Biochemist: How does a binder grip a strand in which greasy isoleucines alternate with charged side chains? That is the problem at this site on an SCP domain-containing protein from Zhouia, and the candidate is a 92-residue minibinder.

The target sequence is: MMPVLFTSCSKEELISDQNLAIDIKIEDANLQEDVIDLINDHRIEIGLNTLNFLEIVKTVAATHTDYMIEKGEVSHEFFFTREKELKEKADAELVGENVAYGFSTAKGVVDAWLNSNKHRENINGDFTHVGVSAKKNAEGRVYYTLMLVKK

The starting binder is: HRYIRLKVTITIKRKESAASLARQILAAVARIEREKDADEITYIVNVPKGDVELLYSLADLLRRGLPGTDVRPDARTSTITFVRDRAALARV

Predicted structure:
Amino acid sequence: MMPVLFTSCSKEELISDQNLAIDIKIEDANLQEDVIDLINDHRIEIGLNTLNFLEIVKTVAATHTDYMIEKGEVSHEFFFTREKELKEKADAELVGENVAYGFSTAKGVVDAWLNSNKHRENINGDFTHVGVSAKKNAEGRVYYTLMLVKK
Amino acid sequence: HRYIRLKVTITIKRKESAASLARQILAAVARIEREKDADEITYIVNVPKGDVELLYSLADLLRRGLPGTDVRPDARTSTITFVRDRAALARV
């Protein structure tokens, strides 16, 4: 299974006109945003609150994705360090983490997590915010770190 | 060809009639689809929280203006979401 993440120069375009009642933001969809959208679709379907994106959570998740790429394996190694950082920098009360490797699509990884009891428990958990890092290794295979926090 | 997906977030910054907002949104959709080279565009319209009448009225107007597009209002998130497959629409 090859990764499906599109590696492009992401550009964000904002269209704002004071004569219009709407603001328009145009951006490349990316794998990380799609994962969050699919998780929130699931949470809505089962009657849970949606999770708000929080940049610091993504930043912390990205440090672990980089680590897993360097080691060539998935793990929760050093989770307590990431948990402590989120409790300090994001006022997190509760922290959850899912990791994955080798899924080429957001649907693939989210479906896989939802079909695993422990990973599904995290996705269904009592959280308020979310961050995802999805990055390709040198072979083009994607490593994922999903972090969930209750603020 | 790489499969290019865009996400377009439209935020209502002041209240106007559903008709006025629909005209502005439909004009933006038409312009974006003319100017952007994408295979798929997901539109998310943020409606002021709690304005349920506007949410459903606007969704109905957008649905009428976008034949064949599945326009989905969601009162829990106060959003209207629809996806347009630009490549499929260009073939038609």
């Amino acid at each position: 299974m090859m990764p499906v993440l599109f590696t492009s120069c992401s550009k964000e375009e904002l269209i704002s006109d004071q004569n219009l009642a709407i603001d328009i933001k145009i951006e490349d969809a990316n794998l990380q945003e799609d994962v969050i959208d699919l998780i929130n679709d699931h949470r809505i379907e089962i009657g849970l609150n949606t999770l708000n994106f929080l940049e610091i959570v993504k930043t912390v998740a990205a440090t672990h994705t980089d680590y897993m790429i360097e080691k060539g394996e998935v793990s929760h190694e050093f989770f307590f360090t990431r948990e402590k950082e989120l409790k300090e920098k994001a006022d997190a009360e509760l922290v959850g983490e899912n990791v994955a490797y080798g899924f080429s699509t957001a649907k693939g990884v989210v479906d896989a997590w939802l079909n695993s009891n422990k990973h599904r428990e995290n996705i269904n958990g009592d959280f308020t915010h979310v961050g995802v890092s999805a990055k390709k290794n040198a072979e083009g295979r994607v490593y994922y770190t999903l972090m969930l926090v209750k603020k | 060809h790489r499969y290019i997906r865009l996400k377009v977030t439209i935020t209502i910054k002041r209240k106007e009639s559903a008709a006025s907002l629909a005209r502005q949104i439909l004009a933006a959709v038409a312009r974006i689809e003319r100017e952007k080279d994408a295979d798929e565009i997901t539109y998310i319209v943020n409606v002021p929280k709690g304005d349920v009448e506007l949410l459903y009225s606007l969704a109905d107007l957008l649905r009428r203006g976008l034949p064949g597009t599945d326009v989905r209002p969601d009162a829990r998130t106060s959003t209207i979401t629809f996806v347009r497959d630009r490549a499929a629409l260009a073939r038609v």

Structural biologist: The structures and binding effects here may be plausible, but all are computed, not measured. The binder's first strand lies alongside the target's, with K7, T9 and T11 making backbone hydrogen bonds to target E27, K25 and D23. Between them, binder V8 and I10 rest against target I26 and I22. Each design is compared with the parent sequence, the best one so far.

Biochemist: What does T11I do?

Structural biologist: It leaves predicted affinity about the same. Either residue pairs with target D23 through the backbone, so the hydroxyl seems dispensable. The parent sequence stays.

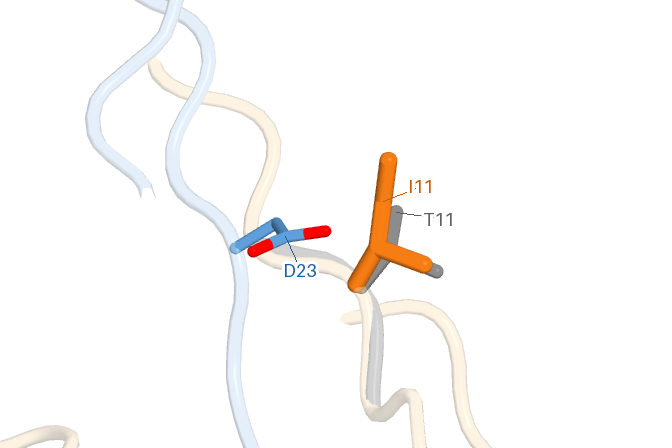
T11I beside target D23, with the old side chain gray, the new one orange and target residues blue. Throughout, dashed lines are the polar contacts of just the one model drawn; the description keeps to bonds found in a majority of the models.

Biochemist: And T77Y?

Structural biologist: No real change in affinity is expected. Neither side chain in this binder loop makes steady contact with the target, and T77 remains.

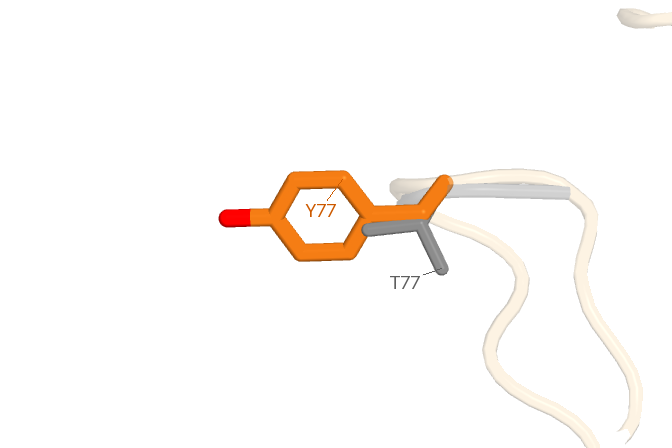
T77Y, with no target residue close enough to show.

Biochemist: How about K7F, K36N and A75P together?

Structural biologist: That design is a far better predicted binder and becomes the parent sequence. F7 keeps the backbone bond to target E27. In a loop, K36 leaned on target I26, whereas N36 hydrogen-bonds to target K136; P75, in another loop, stays off the interface. Binder R2 gains contact with target N30 and a salt bridge to D34, and binder L6 reaches target I26, although the R5 bond to target A29 and the K13 salt bridge to target D23 disappear. Removing a positive charge near K136 could help, but no single mutation can take the credit.

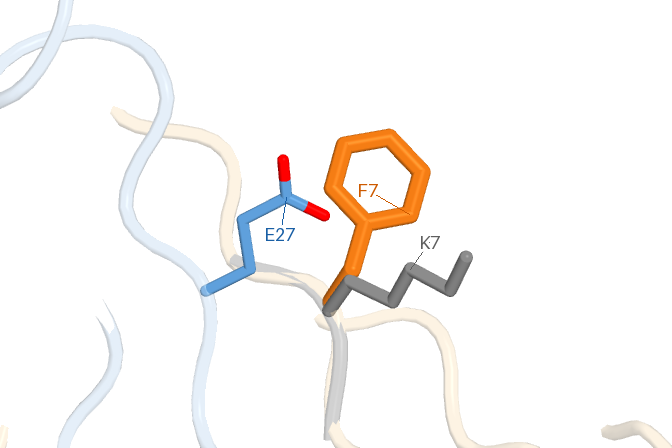
K7F next to target E27.

Biochemist: What comes of I4N, L61A and R72E?

Structural biologist: They are expected to enhance affinity, and all are carried forward. On the first strand, I4 only grazed target N30, while the amide of N4 can hydrogen-bond to it. That is a plausible contribution, but the mutations in the second helix and third strand, though clear of the target, may matter too.

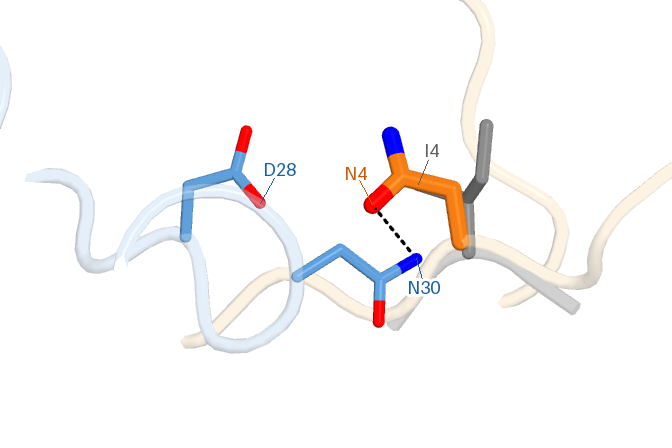
I4N with target D28 and N30.

Biochemist: Suppose we take F7E, Q24R and N36Y.

Structural biologist: The result is a far poorer predicted binder, so the parent sequence stands. The strand slips by two residues: E7 pairs with target K25 instead of E27 and lies near the like charge of target D66. Binder V8 moves from target I26 to I24. R24, in the first helix, trades a bond to target A21 for a salt bridge to D17, and Y36 leaves target K136 for K11 and I24. The new contacts apparently cannot make up for the displaced pairing.

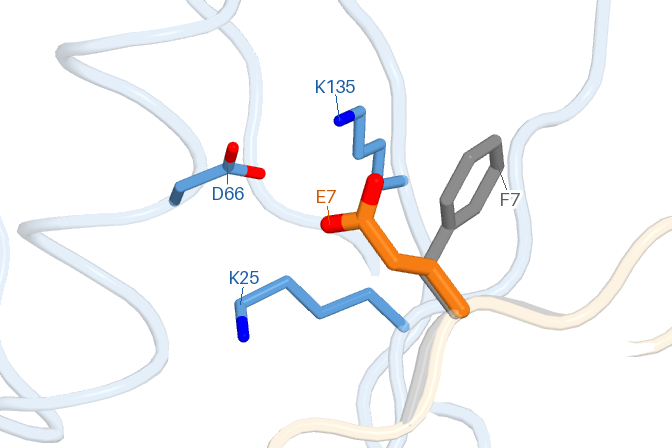
F7E with target K25, D66 and K135.

Biochemist: What about F7Y, T11S and K13R?

Structural biologist: These are expected to reduce affinity and are not kept. The backbone bonds to target E27 and D23 survive, and R13, in the loop after the strand, lies against target A21, I22 and D23 just as lysine did. The contacts don't explain the loss.

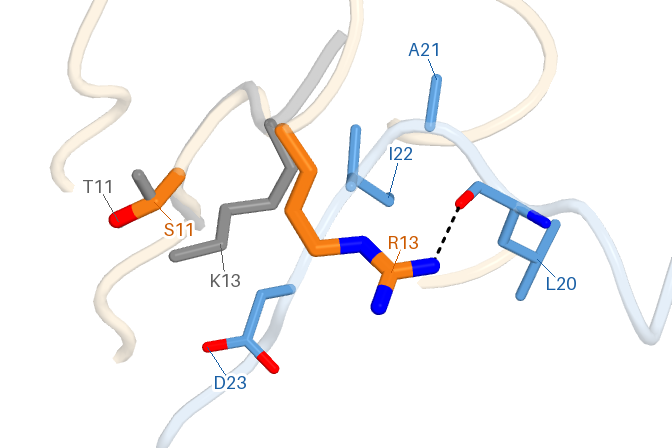
K13R and T11S beside target L20, A21, I22 and D23.

Biochemist: And T9R alone?

Structural biologist: It makes a much poorer predicted binder, and T9 stays. The backbone bond to target K25 persists, so the side chain is the likely cause. Arginine may put positive charge too near that lysine, and it gives up threonine's branched shape, which favors a strand.

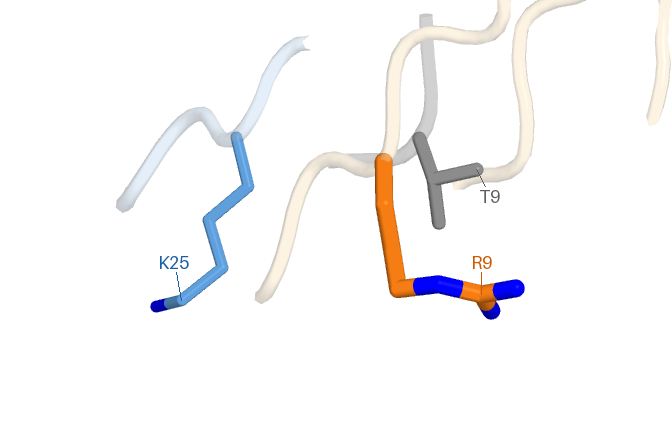
T9R next to target K25.

Biochemist: How does the design with F7E, V8Q and I12K fare?

Structural biologist: A large reduction in affinity is expected, and it is set aside. The binder sits differently altogether. Position 7 loses its bond to target E27, position 8 its packing on I26, and position 12 its light touch on A21 and I22. Three polar replacements may strip the strand of too much hydrophobic surface.

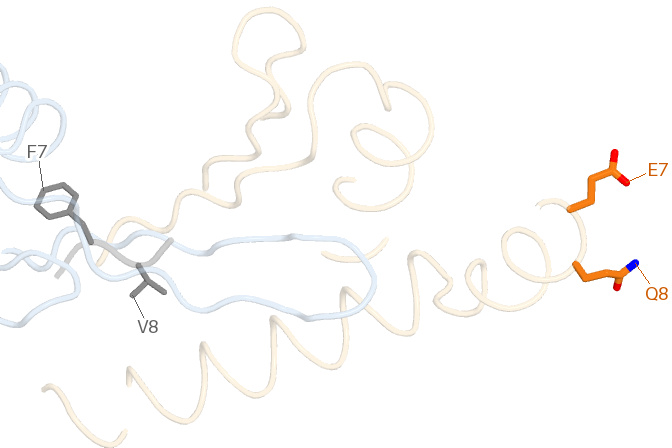
F7E and V8Q, with no target residue near enough to draw.

Biochemist: Then V8N, R14V and I32V?

Structural biologist: This is a far poorer predicted binder, so nothing carries over. The binder shifts, and N8 only brushes target I24, K25 and I26, where valine packed against I26. V14, in the loop, bonds to the backbone of target A21 instead of N19, while V32 in the first helix still meets I26. A polar amide probably suits that isoleucine badly, though it is not tested alone.

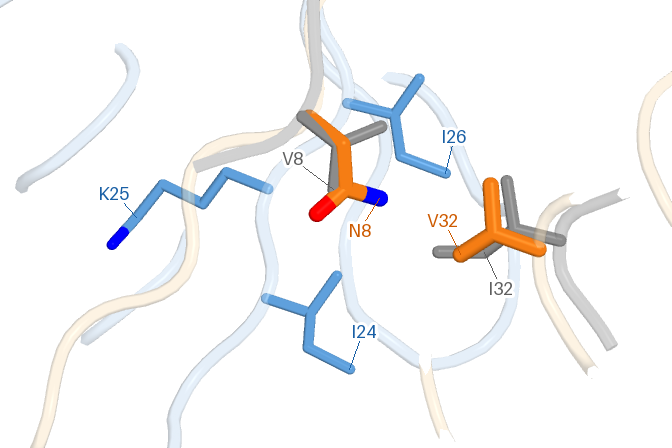
V8N and I32V around target I24, K25 and I26.

Biochemist: What does I44T do?

Structural biologist: This mutation is expected to enhance affinity, and it joins the parent sequence. Position 44, on the second strand, has no steady target contact before or after. Any benefit is presumably indirect, perhaps through the binder's own fold.

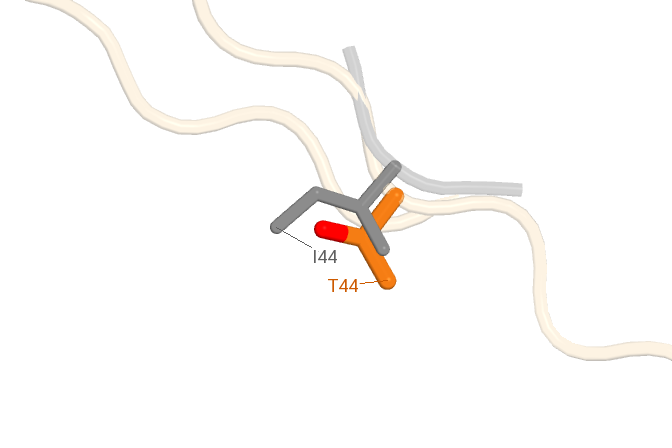
I44T, with no target residue within drawing distance.

Biochemist: And F7M?

Structural biologist: It is a poorer predicted binder, and F7 stays. Methionine keeps the backbone bond to target E27 and even adds packing against it. A flexible, nonpolar chain may gain little beside a carboxylate.

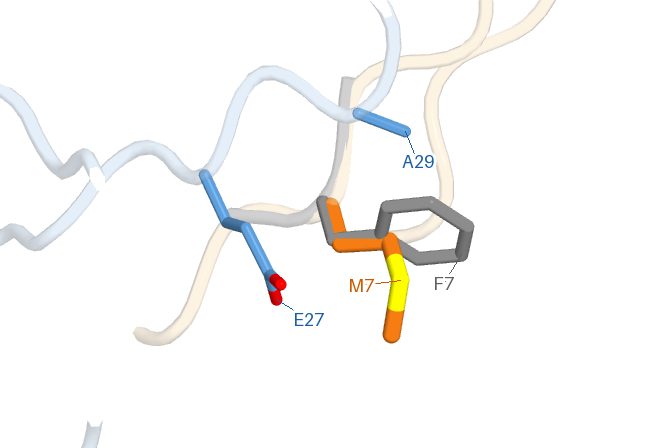
F7M with target E27 and A29.

Biochemist: What happens with Y3K, V8I and R14Y?

Structural biologist: Affinity is expected to fall sharply, so the parent sequence holds. K3, near the binder's N-terminus, retains the backbone bond to target N30, I8 still packs against I26, and Y14 engages N19 and A21 as arginine did. Binder K13 even adds a bond to target L20. These contacts offer no clear reason for the drop.

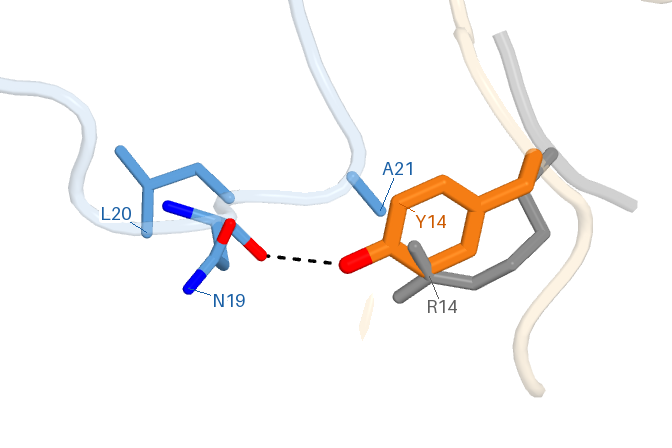
R14Y beside target N19, L20 and A21.

Biochemist: How about F7L?

Structural biologist: Leucine gives a far poorer predicted binder and is not adopted. It keeps the backbone bond and adds packing on target E27 and A29, while binder R5 gains a bond to A29 and a salt bridge to E33. However, binder R2 stops packing on target N30, and binder R31 loses its bond to the backbone of target A138. Leucine may reseat the binder in a way that costs more than it gains.

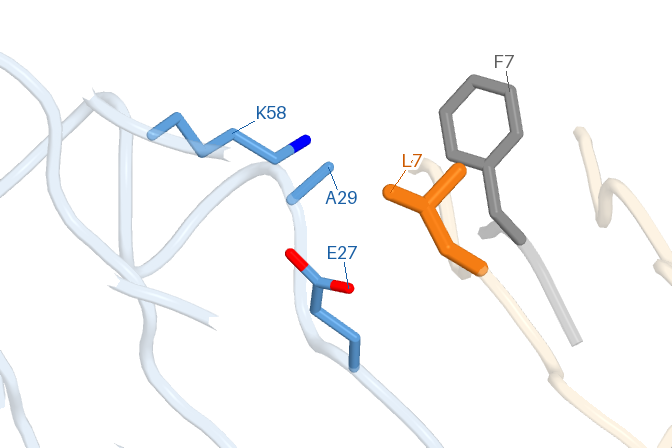
F7L with target E27, A29 and K58.

Biochemist: And three tyrosines, R2Y, R5Y and T9Y?

Structural biologist: They are expected to reduce affinity greatly, and none is kept. Y2 gives up arginine's packing on target N30 and its salt bridge to D34. Y5, like R5, only skims the target. Y9 keeps its pairing with target K25 and adds a hydrogen bond to E27, but the bond from binder R31 to target A138 goes. Losing a positive charge beside the acidic target helix is one plausible cost.

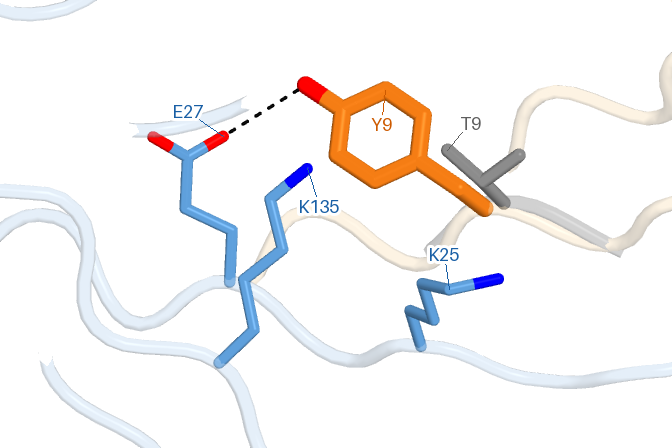
T9Y with target K25, E27 and K135.

Biochemist: What of F7K, V52F and A87E?

Structural biologist: Predicted affinity is essentially unchanged, and so is the parent sequence. K7 makes the same backbone bond to target E27, and positions 52 and 87, in the second and third helices, stay away from the target. Unless those mutations mask a loss, phenylalanine is not essential, which cautions against crediting it with the earlier gain. Lysine may simply suit its acidic neighbor.

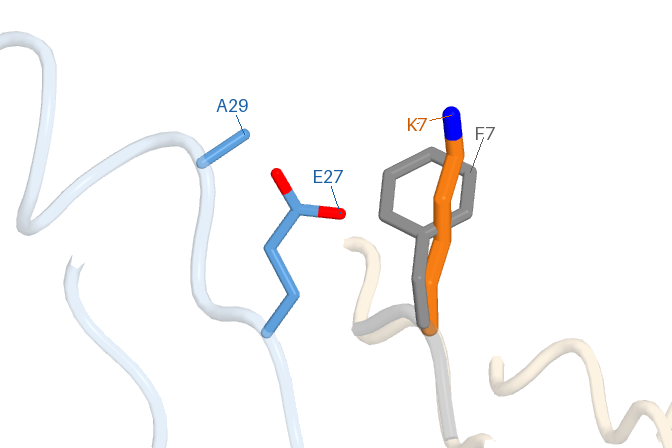
F7K beside target E27 and A29.

Biochemist: What does N36D do?

Structural biologist: Aspartate makes a poorer predicted binder, so N36 remains. The hydrogen bond to target K136 becomes a salt bridge, and binder R14 gains a backbone bond to target A21. That looks attractive, but a carboxylate is costly to strip of water, and the surrounding target surface is largely acidic. Either might offset the charge pair.

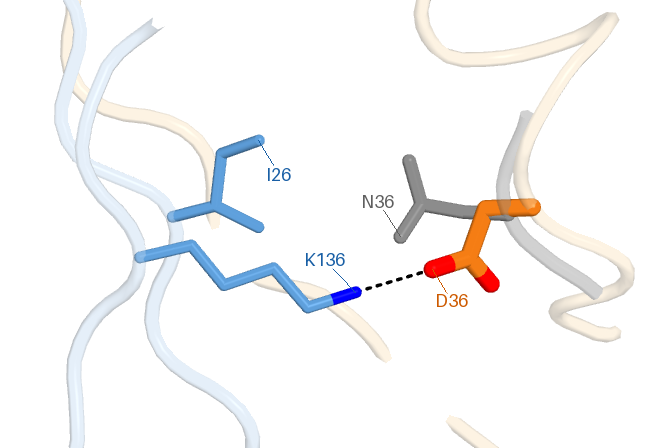
N36D with target I26 and K136.

Biochemist: And L6M, F7I and L21G?

Structural biologist: A steep reduction in affinity is expected, and they are dropped. L6 packed against target I26 and D28, whereas M6 just grazes I26 and E27. I7 adds packing on target E27 and A29; as with leucine, binder R5 reaches target E33 while binder R31 loses target A138. G21 gives up a light touch on target A21 and I22, and glycine could also loosen the first helix.

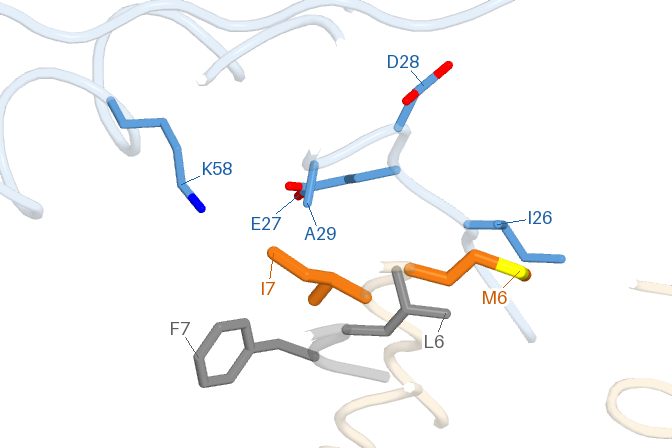
F7I and L6M with target I26, E27, D28, A29 and K58.

Biochemist: Which design is best overall?

Structural biologist: The one carrying I4N, K7F, K36N, I44T, L61A, R72E and A75P. It is a far better predicted binder than the start, with a confidently modelled interface, though the bond from binder N4 to target N30 is not among its steady contacts.

Its sequence is: HRYNRLFVTITIKRKESAASLARQILAAVARIERENDADEITYTVNVPKGDVELLYSLADALRRGLPGTDVEPDPRTSTITFVRDRAALARV

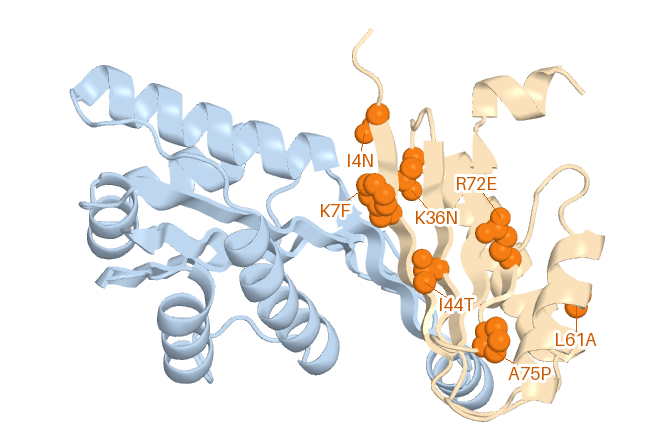
The final complex, with the target pale blue, the binder pale orange and side chains that differ from the start as orange spheres.

Biochemist: So what does this target want from a binder?

Structural biologist: The predictions favor a strand held in register, with binder positions 7, 9 and 11 pairing with target E27, K25 and D23. Hydrophobic L6, V8 and I32 cover target I26, while I10 and I25 cover I22. Position 9 prefers threonine to arginine, and position 11 accepts threonine or isoleucine. Position 7 does best with phenylalanine, or possibly lysine, and worse with methionine or leucine.

Around that core, they favor neutral N36 facing target K136. The best design also has R2 by target D34, R31 bonding to target A138, and K13 and R14 against target A21, though none of these is tested alone. Designs with glutamate at 7 or a polar residue at 8 fare badly, always alongside other mutations, so those are best avoided. So is adding packing or a salt bridge for its own sake, since both can accompany weaker predicted binding.